# A nanobody against a PaaI family thioesterase

The target is a PaaI family thioesterase from an Alphaproteobacteria bacterium.

Target sequence: MTTAARPAPAGYTAVFGETGFNKYVGPVWQSPDKAEFLFDVGDIHLNGGQALHGGMAMALADIVMGCSVRDALEGATAMTISLNCDLIGPARLGDRIRGEATITRRTRSIVFISCALTVEGKPILTATGIWKILGTE

Starting nanobody, numbered sequentially along the chain: QVQLQESGGGLVQPGGSLRLSCIASGRTDSLSRMGWFRQVPGKERTFVSGIQLIGDITYYVNSVKGRFTISRDRAKNTVYLQMNSLKPEDTAVYYCAARPFGFSWDYWGQGTQVTVSS

Here is the predicted structure of the unmutated complex.
């Protein structure tokens, strides 16, 4: 696979991707303040209509929310329990998707979180999710 | 428009403590996060700590975890950075910053100097 990936903005780091899937789909970049995620749409991410595949958009939402939960938990493990996505706009080859998540509530063992994905300020996905914190008593 | 005013900087010996404060005023209801950045002369500002205003979720760069604590007083629209176990490498100008929901860190204070030296 040869990619002509855009460079990350200064200070951004890759969110991996210890698995084949996250490595395969390409880098998701995270800002150093943890608030923002970036992803560049390549040709492998498109559906038959030359738009971002809906499944890829949902996977990106899962990555964004999951990483945001992990950051807030100072390294504790959490897993996805529920993910509800509204696919509300298109993305195209070469678009840079911006992701932002907000933890709406955290209990001892559960995190409630929301996510928005945009392209140049236009919404393409909104989501809500529930994560279970592992290793709690 | 949001205005940010820092205070609490100063000179301290290694191992000492300081508490920075940042008072926010103006249209603060649209803010999603507040936080602290720091800058050493000749280098870019770097993230130190942030707080998500819904739910008070906190974030830290690895080099300050366990030593710095961010918190806030909702009634005073004030965010604090308690800095313990200070090291010479913590010497920098510390800036309070605020991030509107859906935007970048658009609002900045004037900065407050923190100097850690014997």
């Amino acid at each position: 696979m040869t990619t002509a990936a855009r460079p990350a903005p200064a200070g951004y780091t890759a969110v991996f991707g210890e698995t084949g899937f996250n490595k395969y789909v390409g880098p998701v970049w995270q800002s150093p303040d943890k608030a923002e995620f970036l992803f560049d749409v390549g040709d492998i991410h498109l559906n038959g209509g030359q738009a971002l595949h809906g499944g890829m958009a949902m996977a990106l939402a899962d990555i964004v929310m999951g990483c945001s939960v992990r950051d807030a938990l100072e390294g504790a493990t959490a897993m996805t329990i529920s993910l509800n996505c509204d696919l509300i706009g298109p993305a195209r080859l070469g678009d840079r998707i911006r992701g932002e998540a907000t933890i709406t509530r955290r209990t001892r063992s559960i995190v409630f979180i929301s996510c928005a994905l945009t392209v140049e300020g236009k919404p393409i996905l909104t989501a809500t999710g529930i994560w279970k914190i592992l290793g709690t008593e | 428009q949001v205005q940010l005013q820092e205070s609490g900087g100063g000179l301290v010996q290694p191992g000492g403590s300081l508490r920075l404060s940042c008072i926010a005023s103006g249209r603060t209801d649209s803010l999603s996060r507040m936080g602290w950045f720091r800058q050493v002369p000749g280098k870019e500002r770097t993230f130190v700590s942030g707080i998500q205003l819904i739910g008070d979720i906190t974030y830290y760069v690895n080099s300050v975890k366990g030593r710095f604590t961010i918190s806030r007083d909702r009634a005073k629209n004030t965010v604090y950075l308690q800095m313990n176990s200070l090291k010479p490498e913590d010497t920098a100008v510390y800036y309070c910053a605020a991030r509107p929901f859906g935007f970048s860190w658009d609002y900045w204070g004037q900065g407050t100097q923190v100097t850690v030296s014997s």

All structures and binding outcomes here are computed predictions, and none has been measured.

## CDR2 and the target strand at Thr102–Ile103

Q: The binder's Gln52 rests against target Thr102 and Ile103, hydrogen-bonding to the Ile103 backbone. How does p.Gln52Met change binding?

A: It sharply erodes predicted binding, leaving no reliable pose. Methionine cannot make that hydrogen bond, which the starting design may depend on.

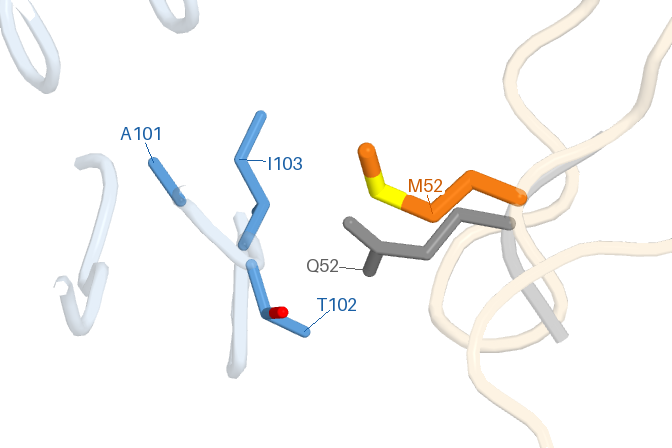
p.Gln52Met beside target Ala101, Thr102 and Ile103, with the old side chain gray, the new one orange and target residues blue. Each close-up shows one of several predicted models, with close polar atoms joined by dashes; the text goes by what most predictions agree on, which may be fewer bonds.

Q: Besides Gln52, CDR2 offers Tyr59, which lies against target Lys34 and Asp71. Could p.Gln52Thr + p.Tyr59Glu boost affinity?

A: No, predicted binding falls steeply, with no dependable pose. Threonine may be too short to reach the strand, or target Asp71 may repel the glutamate. The starting design remains the current lead.

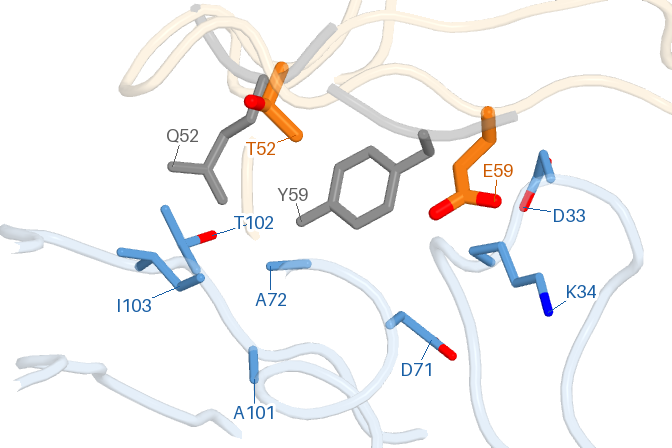
p.Gln52Thr + p.Tyr59Glu near target Lys34, Asp71, Thr102 and Ile103.

## CDR3 and the target strand at Arg98–Glu100

Q: The binder's Gly102 makes a backbone hydrogen bond to target Glu100. With p.Gly102Leu, does the binder become less sticky?

A: No, it is predicted to become much stickier, and this design becomes the current lead. Leucine keeps the bond and covers target Arg98, Gly99, Glu100 and Ala116, while the binder's Phe101 also gains contact with Ala116. A nonpolar side chain probably buries surface that glycine left open.

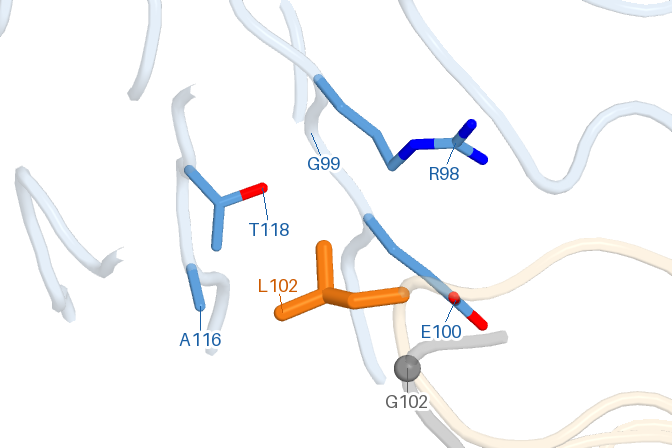
p.Gly102Leu among target Arg98, Gly99, Glu100, Ala116 and Thr118.

Q: The binder's Ile57 touches target Ala72 and Ile103, Phe101 touches Glu100 and Ala116, and Leu102 covers the patch just described. Does p.Ile57Met + p.Phe101Tyr + p.Leu102Gln affect binding?

A: It seems to: modelled binding weakens greatly, and no credible pose emerges. Polar glutamine may undo leucine's contribution, though any of the three mutations could be responsible.

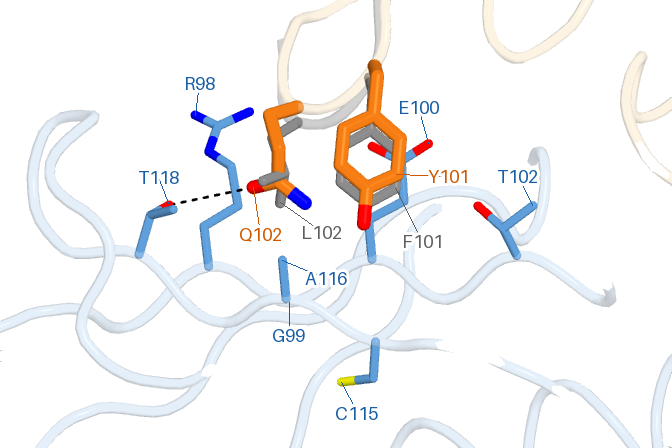
p.Phe101Tyr and p.Leu102Gln near target Arg98, Glu100 and Ala116.

## Contacts across the three loops

Q: The binder's Ser32 hydrogen-bonds to target Glu100, Tyr59 lies against Lys34 and Asp71, and Phe103 grazes Arg98. What does p.Ser32Ala + p.Tyr59Leu + p.Phe103Glu do to binding?

A: It boosts predicted binding, and all three mutations carry forward. Ala32 has no stable contact, Leu59 keeps tyrosine's partners, and Glu103 forms a backbone hydrogen bond with target Arg98. Elsewhere, the binder's Arg33 gains a hydrogen bond to the target's Ala101 backbone, while Ile57 leaves Ala72. The new bonds may outweigh the losses, but no single mutation can be credited.

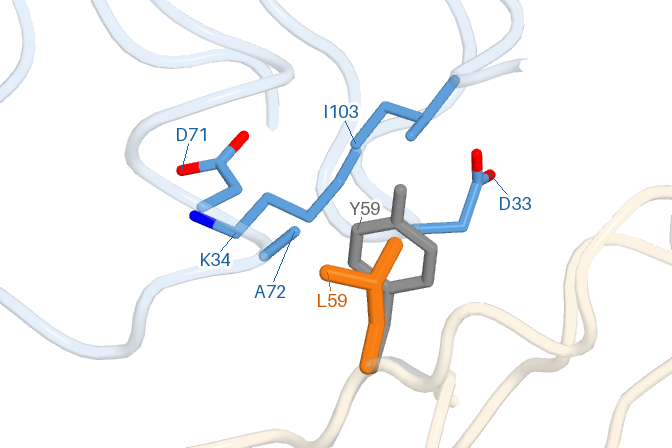
p.Tyr59Leu beside target Lys34, Asp71 and Ala72.

Q: The binder's Gln52 still sits at target Thr102 and Ile103. Its Arg99 touches target Ala35 and forms a salt bridge with Glu100, close to the like-charged Arg98. Could p.Gln52Met + p.Arg99Lys boost affinity?

A: Yes, predicted binding improves, making this the current lead. Met52 keeps the packing without the hydrogen bond, and Lys99 keeps the Ala35 contact and salt bridge without crowding Arg98. The binder's Ile54, Ile57 and Leu59 gain target Thr104, Arg106 and Ala72, respectively, while Leu102 loses Ala116.

The same methionine fared badly in the starting design, so context matters. Reduced repulsion, or the contacts added since, may make glutamine's bond dispensable.

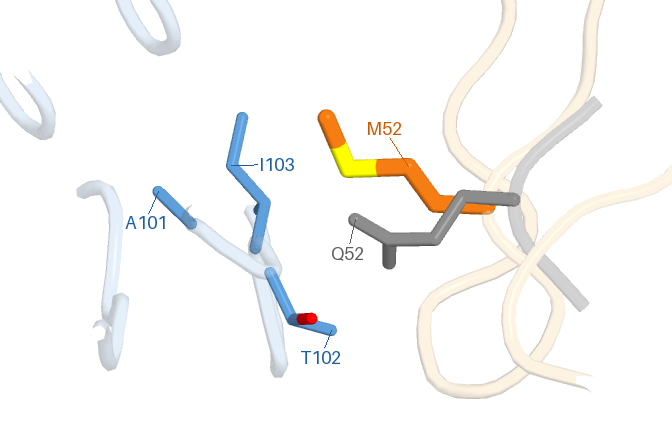
p.Gln52Met beside target Ala101, Thr102 and Ile103.

## The surface around target Arg98 and Ala116

Q: The binder's Ser104 only brushes target Arg98. With p.Ser104Asp, does the binder become less sticky?

A: No, it is predicted to be about equally sticky, and the current lead stays. Aspartate forms a salt bridge with target Arg98, and the binder's Leu102 regains Ala116. However, the new charge also sits near target Glu36, so attraction and repulsion may cancel.

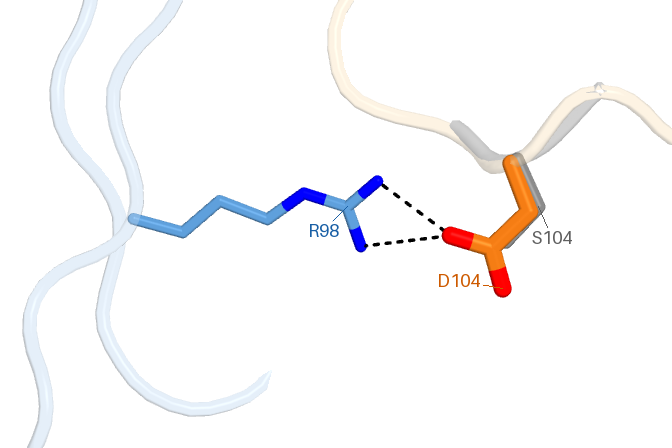
p.Ser104Asp beside target Arg98.

Q: The binder's Leu59 contacts target Lys34, Asp71 and Ala72, and Phe101 contacts Glu100 and Ala116. Does p.Leu59Ile + p.Phe101Tyr affect binding?

A: It seems to: predicted binding weakens. Both residues keep their partners, and Tyr101 adds hydrogen bonds to the backbone of target Glu100 and Ala116. The binder's Leu102 trades target Gly99 for Ala116 and Thr118. These contacts do not explain the decline.

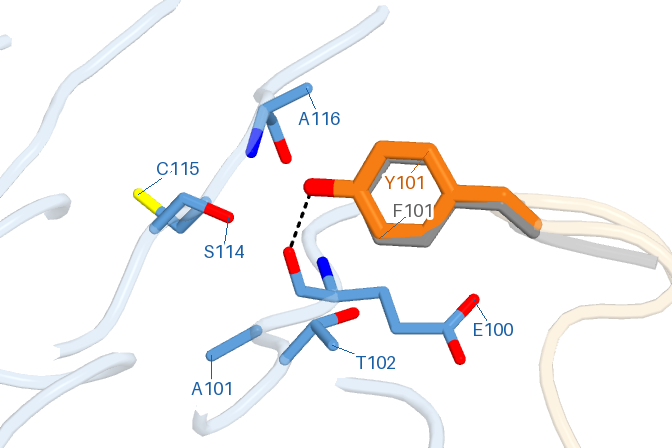
p.Phe101Tyr near target Glu100, Cys115 and Ala116.

Q: The binder's Leu102 now lies over target Gly99 and Glu100, keeping its backbone bond to Glu100. How does p.Leu102Lys change binding?

A: It severely erodes predicted binding, and the model cannot place the binder with confidence. This mutation comes alone, so the loss traces to position 102. A positive charge probably suits this patch poorly, with target Arg98 nearby.

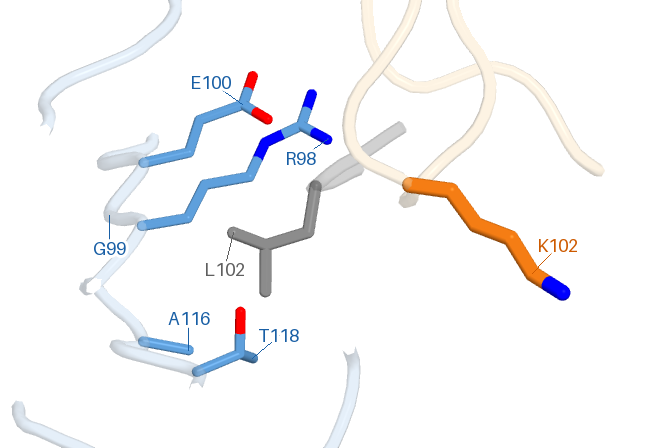
p.Leu102Lys overlaid on the current lead's pose, near target Arg98, Gly99 and Glu100.

## Target Asp33–Ala35 and the neighboring strand

Q: The binder's Arg33 touches target Ala35, forms a salt bridge with Glu100 and bonds to the Ala101 backbone. Met52 rests on target Thr102 and Ile103, and Leu102 on Gly99 and Glu100. Could p.Arg33Tyr + p.Met52Trp + p.Leu102Tyr boost affinity?

A: No, it is expected to reduce binding greatly, with no trustworthy pose. Arginine's charge is gone, and three aromatic side chains may be too bulky here.

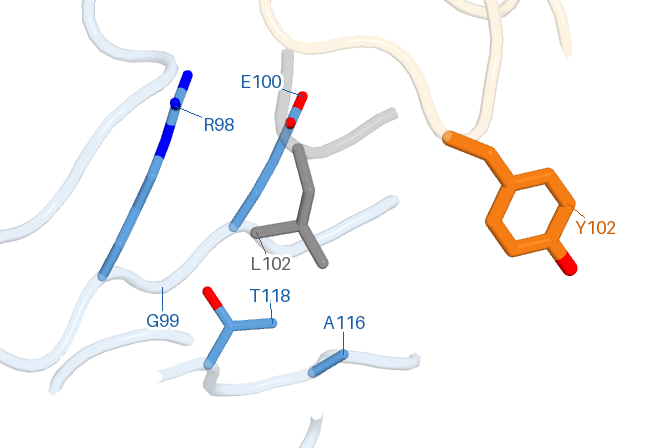
p.Leu102Tyr overlaid on the current lead's pose, near target Gly99, Glu100 and Ala116.

Q: The binder's Thr58 skims target Ala72, Lys99 meets Ala35 and Glu100, and Trp105 both packs against and hydrogen-bonds to Asp33. With p.Thr58Ser + p.Lys99Trp + p.Trp105Met, does the binder become less sticky?

A: Yes, far less sticky in the prediction, which settles on no clear pose. Losing both lysine's salt bridge and tryptophan's hydrogen bond is a plausible cause.

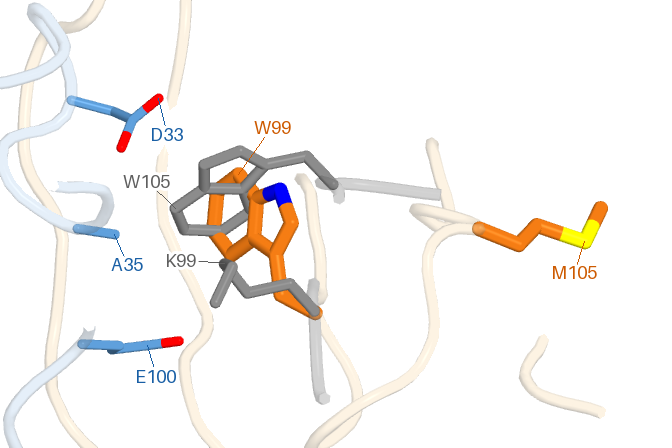
p.Lys99Trp and p.Trp105Met overlaid on the current lead's pose, near target Asp33, Ala35 and Glu100.

Q: The binder's Arg33 links target Ala35, Glu100 and Ala101, while Met52 covers Thr102 and Ile103. Does p.Arg33Pro + p.Met52Phe affect binding?

A: It seems to: computed binding weakens drastically, and the pose is uncertain. Proline cannot supply arginine's polar bonds and may distort CDR1, while phenylalanine may fit less readily than flexible methionine.

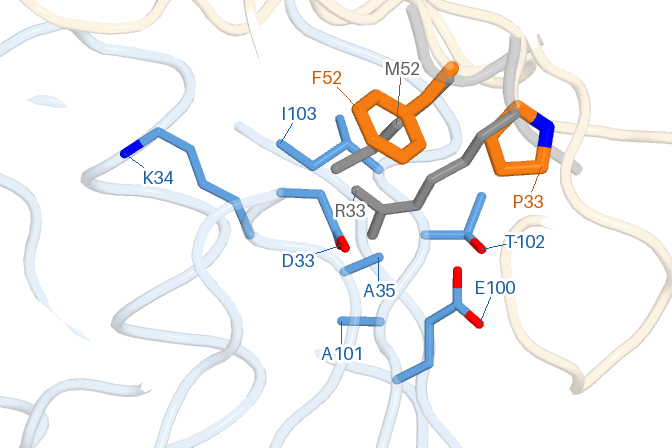
p.Arg33Pro + p.Met52Phe overlaid on the current lead's pose, near target Ala35, Glu100, Thr102 and Ile103.

Q: Alongside Arg33's contacts, the binder's Gly55 lightly touches target Ile103 and Thr104, and Phe101 lies against Glu100 and Ala116. What does p.Arg33Ser + p.Gly55Asp + p.Phe101Tyr do to binding?

A: It lowers predicted binding steeply, yielding no convincing pose. Serine is short and uncharged, so it cannot replace the salt bridge, though the other mutations may contribute.

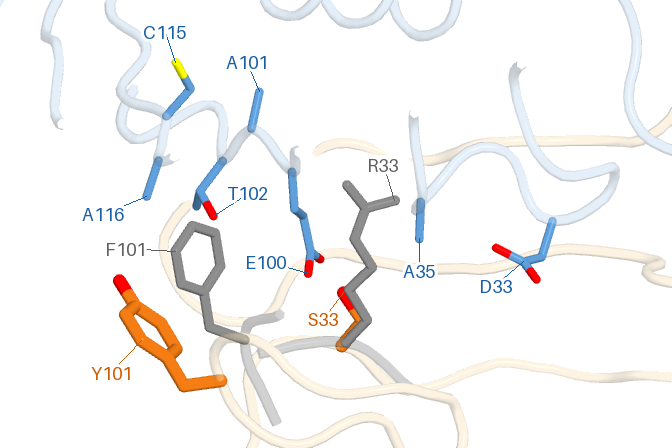
p.Arg33Ser and p.Phe101Tyr overlaid on the current lead's pose, near target Ala35, Glu100 and Ala116.

## CDR1 and CDR2 along target Glu100–Thr104

Q: The binder's Arg33 bonds to target Glu100 and Ala101, and Ile54 rests on Thr102 and Thr104. Could p.Arg33Leu + p.Ile54Leu boost affinity?

A: No, predicted binding drops sharply and the binder shifts position. Leu33 holds no lasting contact, and Leu54 only grazes target Thr104. The binder's Leu59 loses target Ala72, and Leu102 loses Gly99 and Glu100. Arg33 may anchor the pose, although it is never mutated alone.

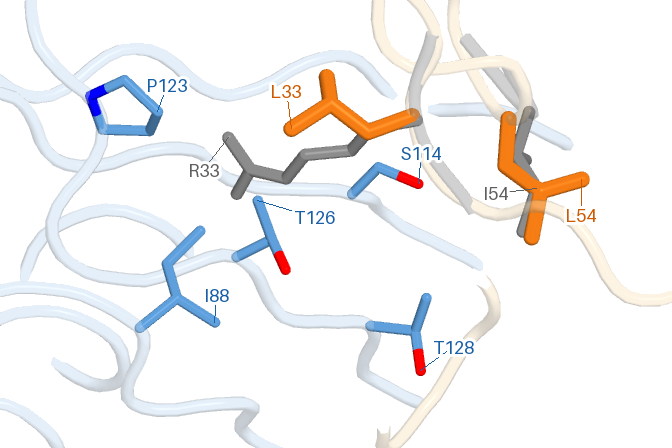
p.Arg33Leu + p.Ile54Leu, with the earlier binder laid onto the new pose, near target Ile88, Ser114, Pro123, Thr126 and Thr128.

Q: The binder's Met52 lies against target Thr102 and Ile103. With p.Met52His, does the binder become less sticky?

A: Yes, it is predicted to be less sticky, even though histidine keeps both contacts and restores a hydrogen bond to the Ile103 backbone. In this background, flexible nonpolar packing may be worth more than that bond.

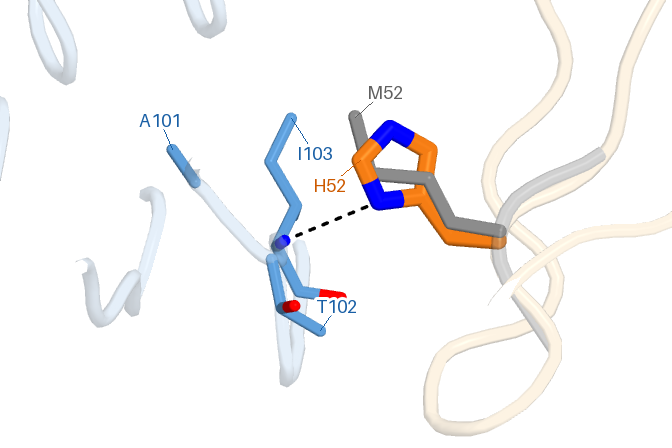
p.Met52His beside target Ala101, Thr102 and Ile103.

## What the target wants

The best design carries p.Ser32Ala + p.Gln52Met + p.Tyr59Leu + p.Arg99Lys + p.Gly102Leu + p.Phe103Glu. It is predicted to bind far better than the start, with a confidently modelled interface.

Final sequence: QVQLQESGGGLVQPGGSLRLSCIASGRTDSLARMGWFRQVPGKERTFVSGIMLIGDITLYVNSVKGRFTISRDRAKNTVYLQMNSLKPEDTAVYYCAAKPFLESWDYWGQGTQVTVSS

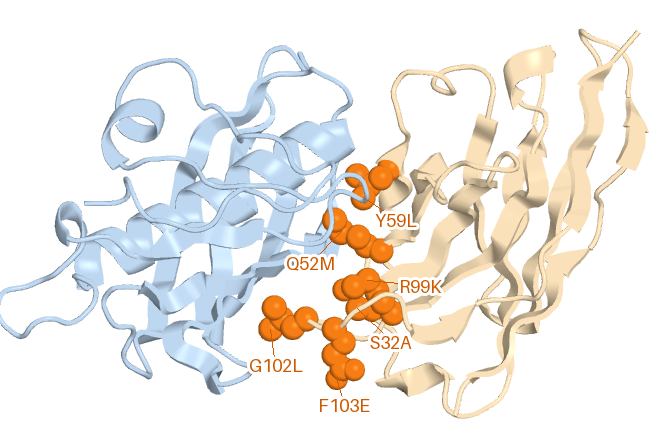
The final complex, with the target pale blue, the binder pale orange and side chains that differ from the start as orange spheres.

The predictions favor positive side chains at binder positions 33 and 99, where arginine and lysine pair with target Glu100. Next to them, they favor nonpolar Phe101 and Leu102, with binder positions 102 and 103 making backbone hydrogen bonds to the target strand. Leu102 is the clearest single gain.

In CDR2, the favored surface is aliphatic: Met52, Ile54 and Ile57 lie along target Thr102 to Arg106, and Leu59 meets Lys34, Asp71 and Ala72. Met52 is favored only alongside the other mutations. The binder's aromatic Phe37, Phe47 and Trp105 cover the target loop at Pro32 and Asp33.

The predictions argue against lysine at binder position 102 and histidine at 52. Less certainly, since these mutations always have company, they argue against replacing Arg33, putting large aromatics at 52 or using tyrosine at 101. An added hydrogen bond or salt bridge does not by itself ensure better predicted binding.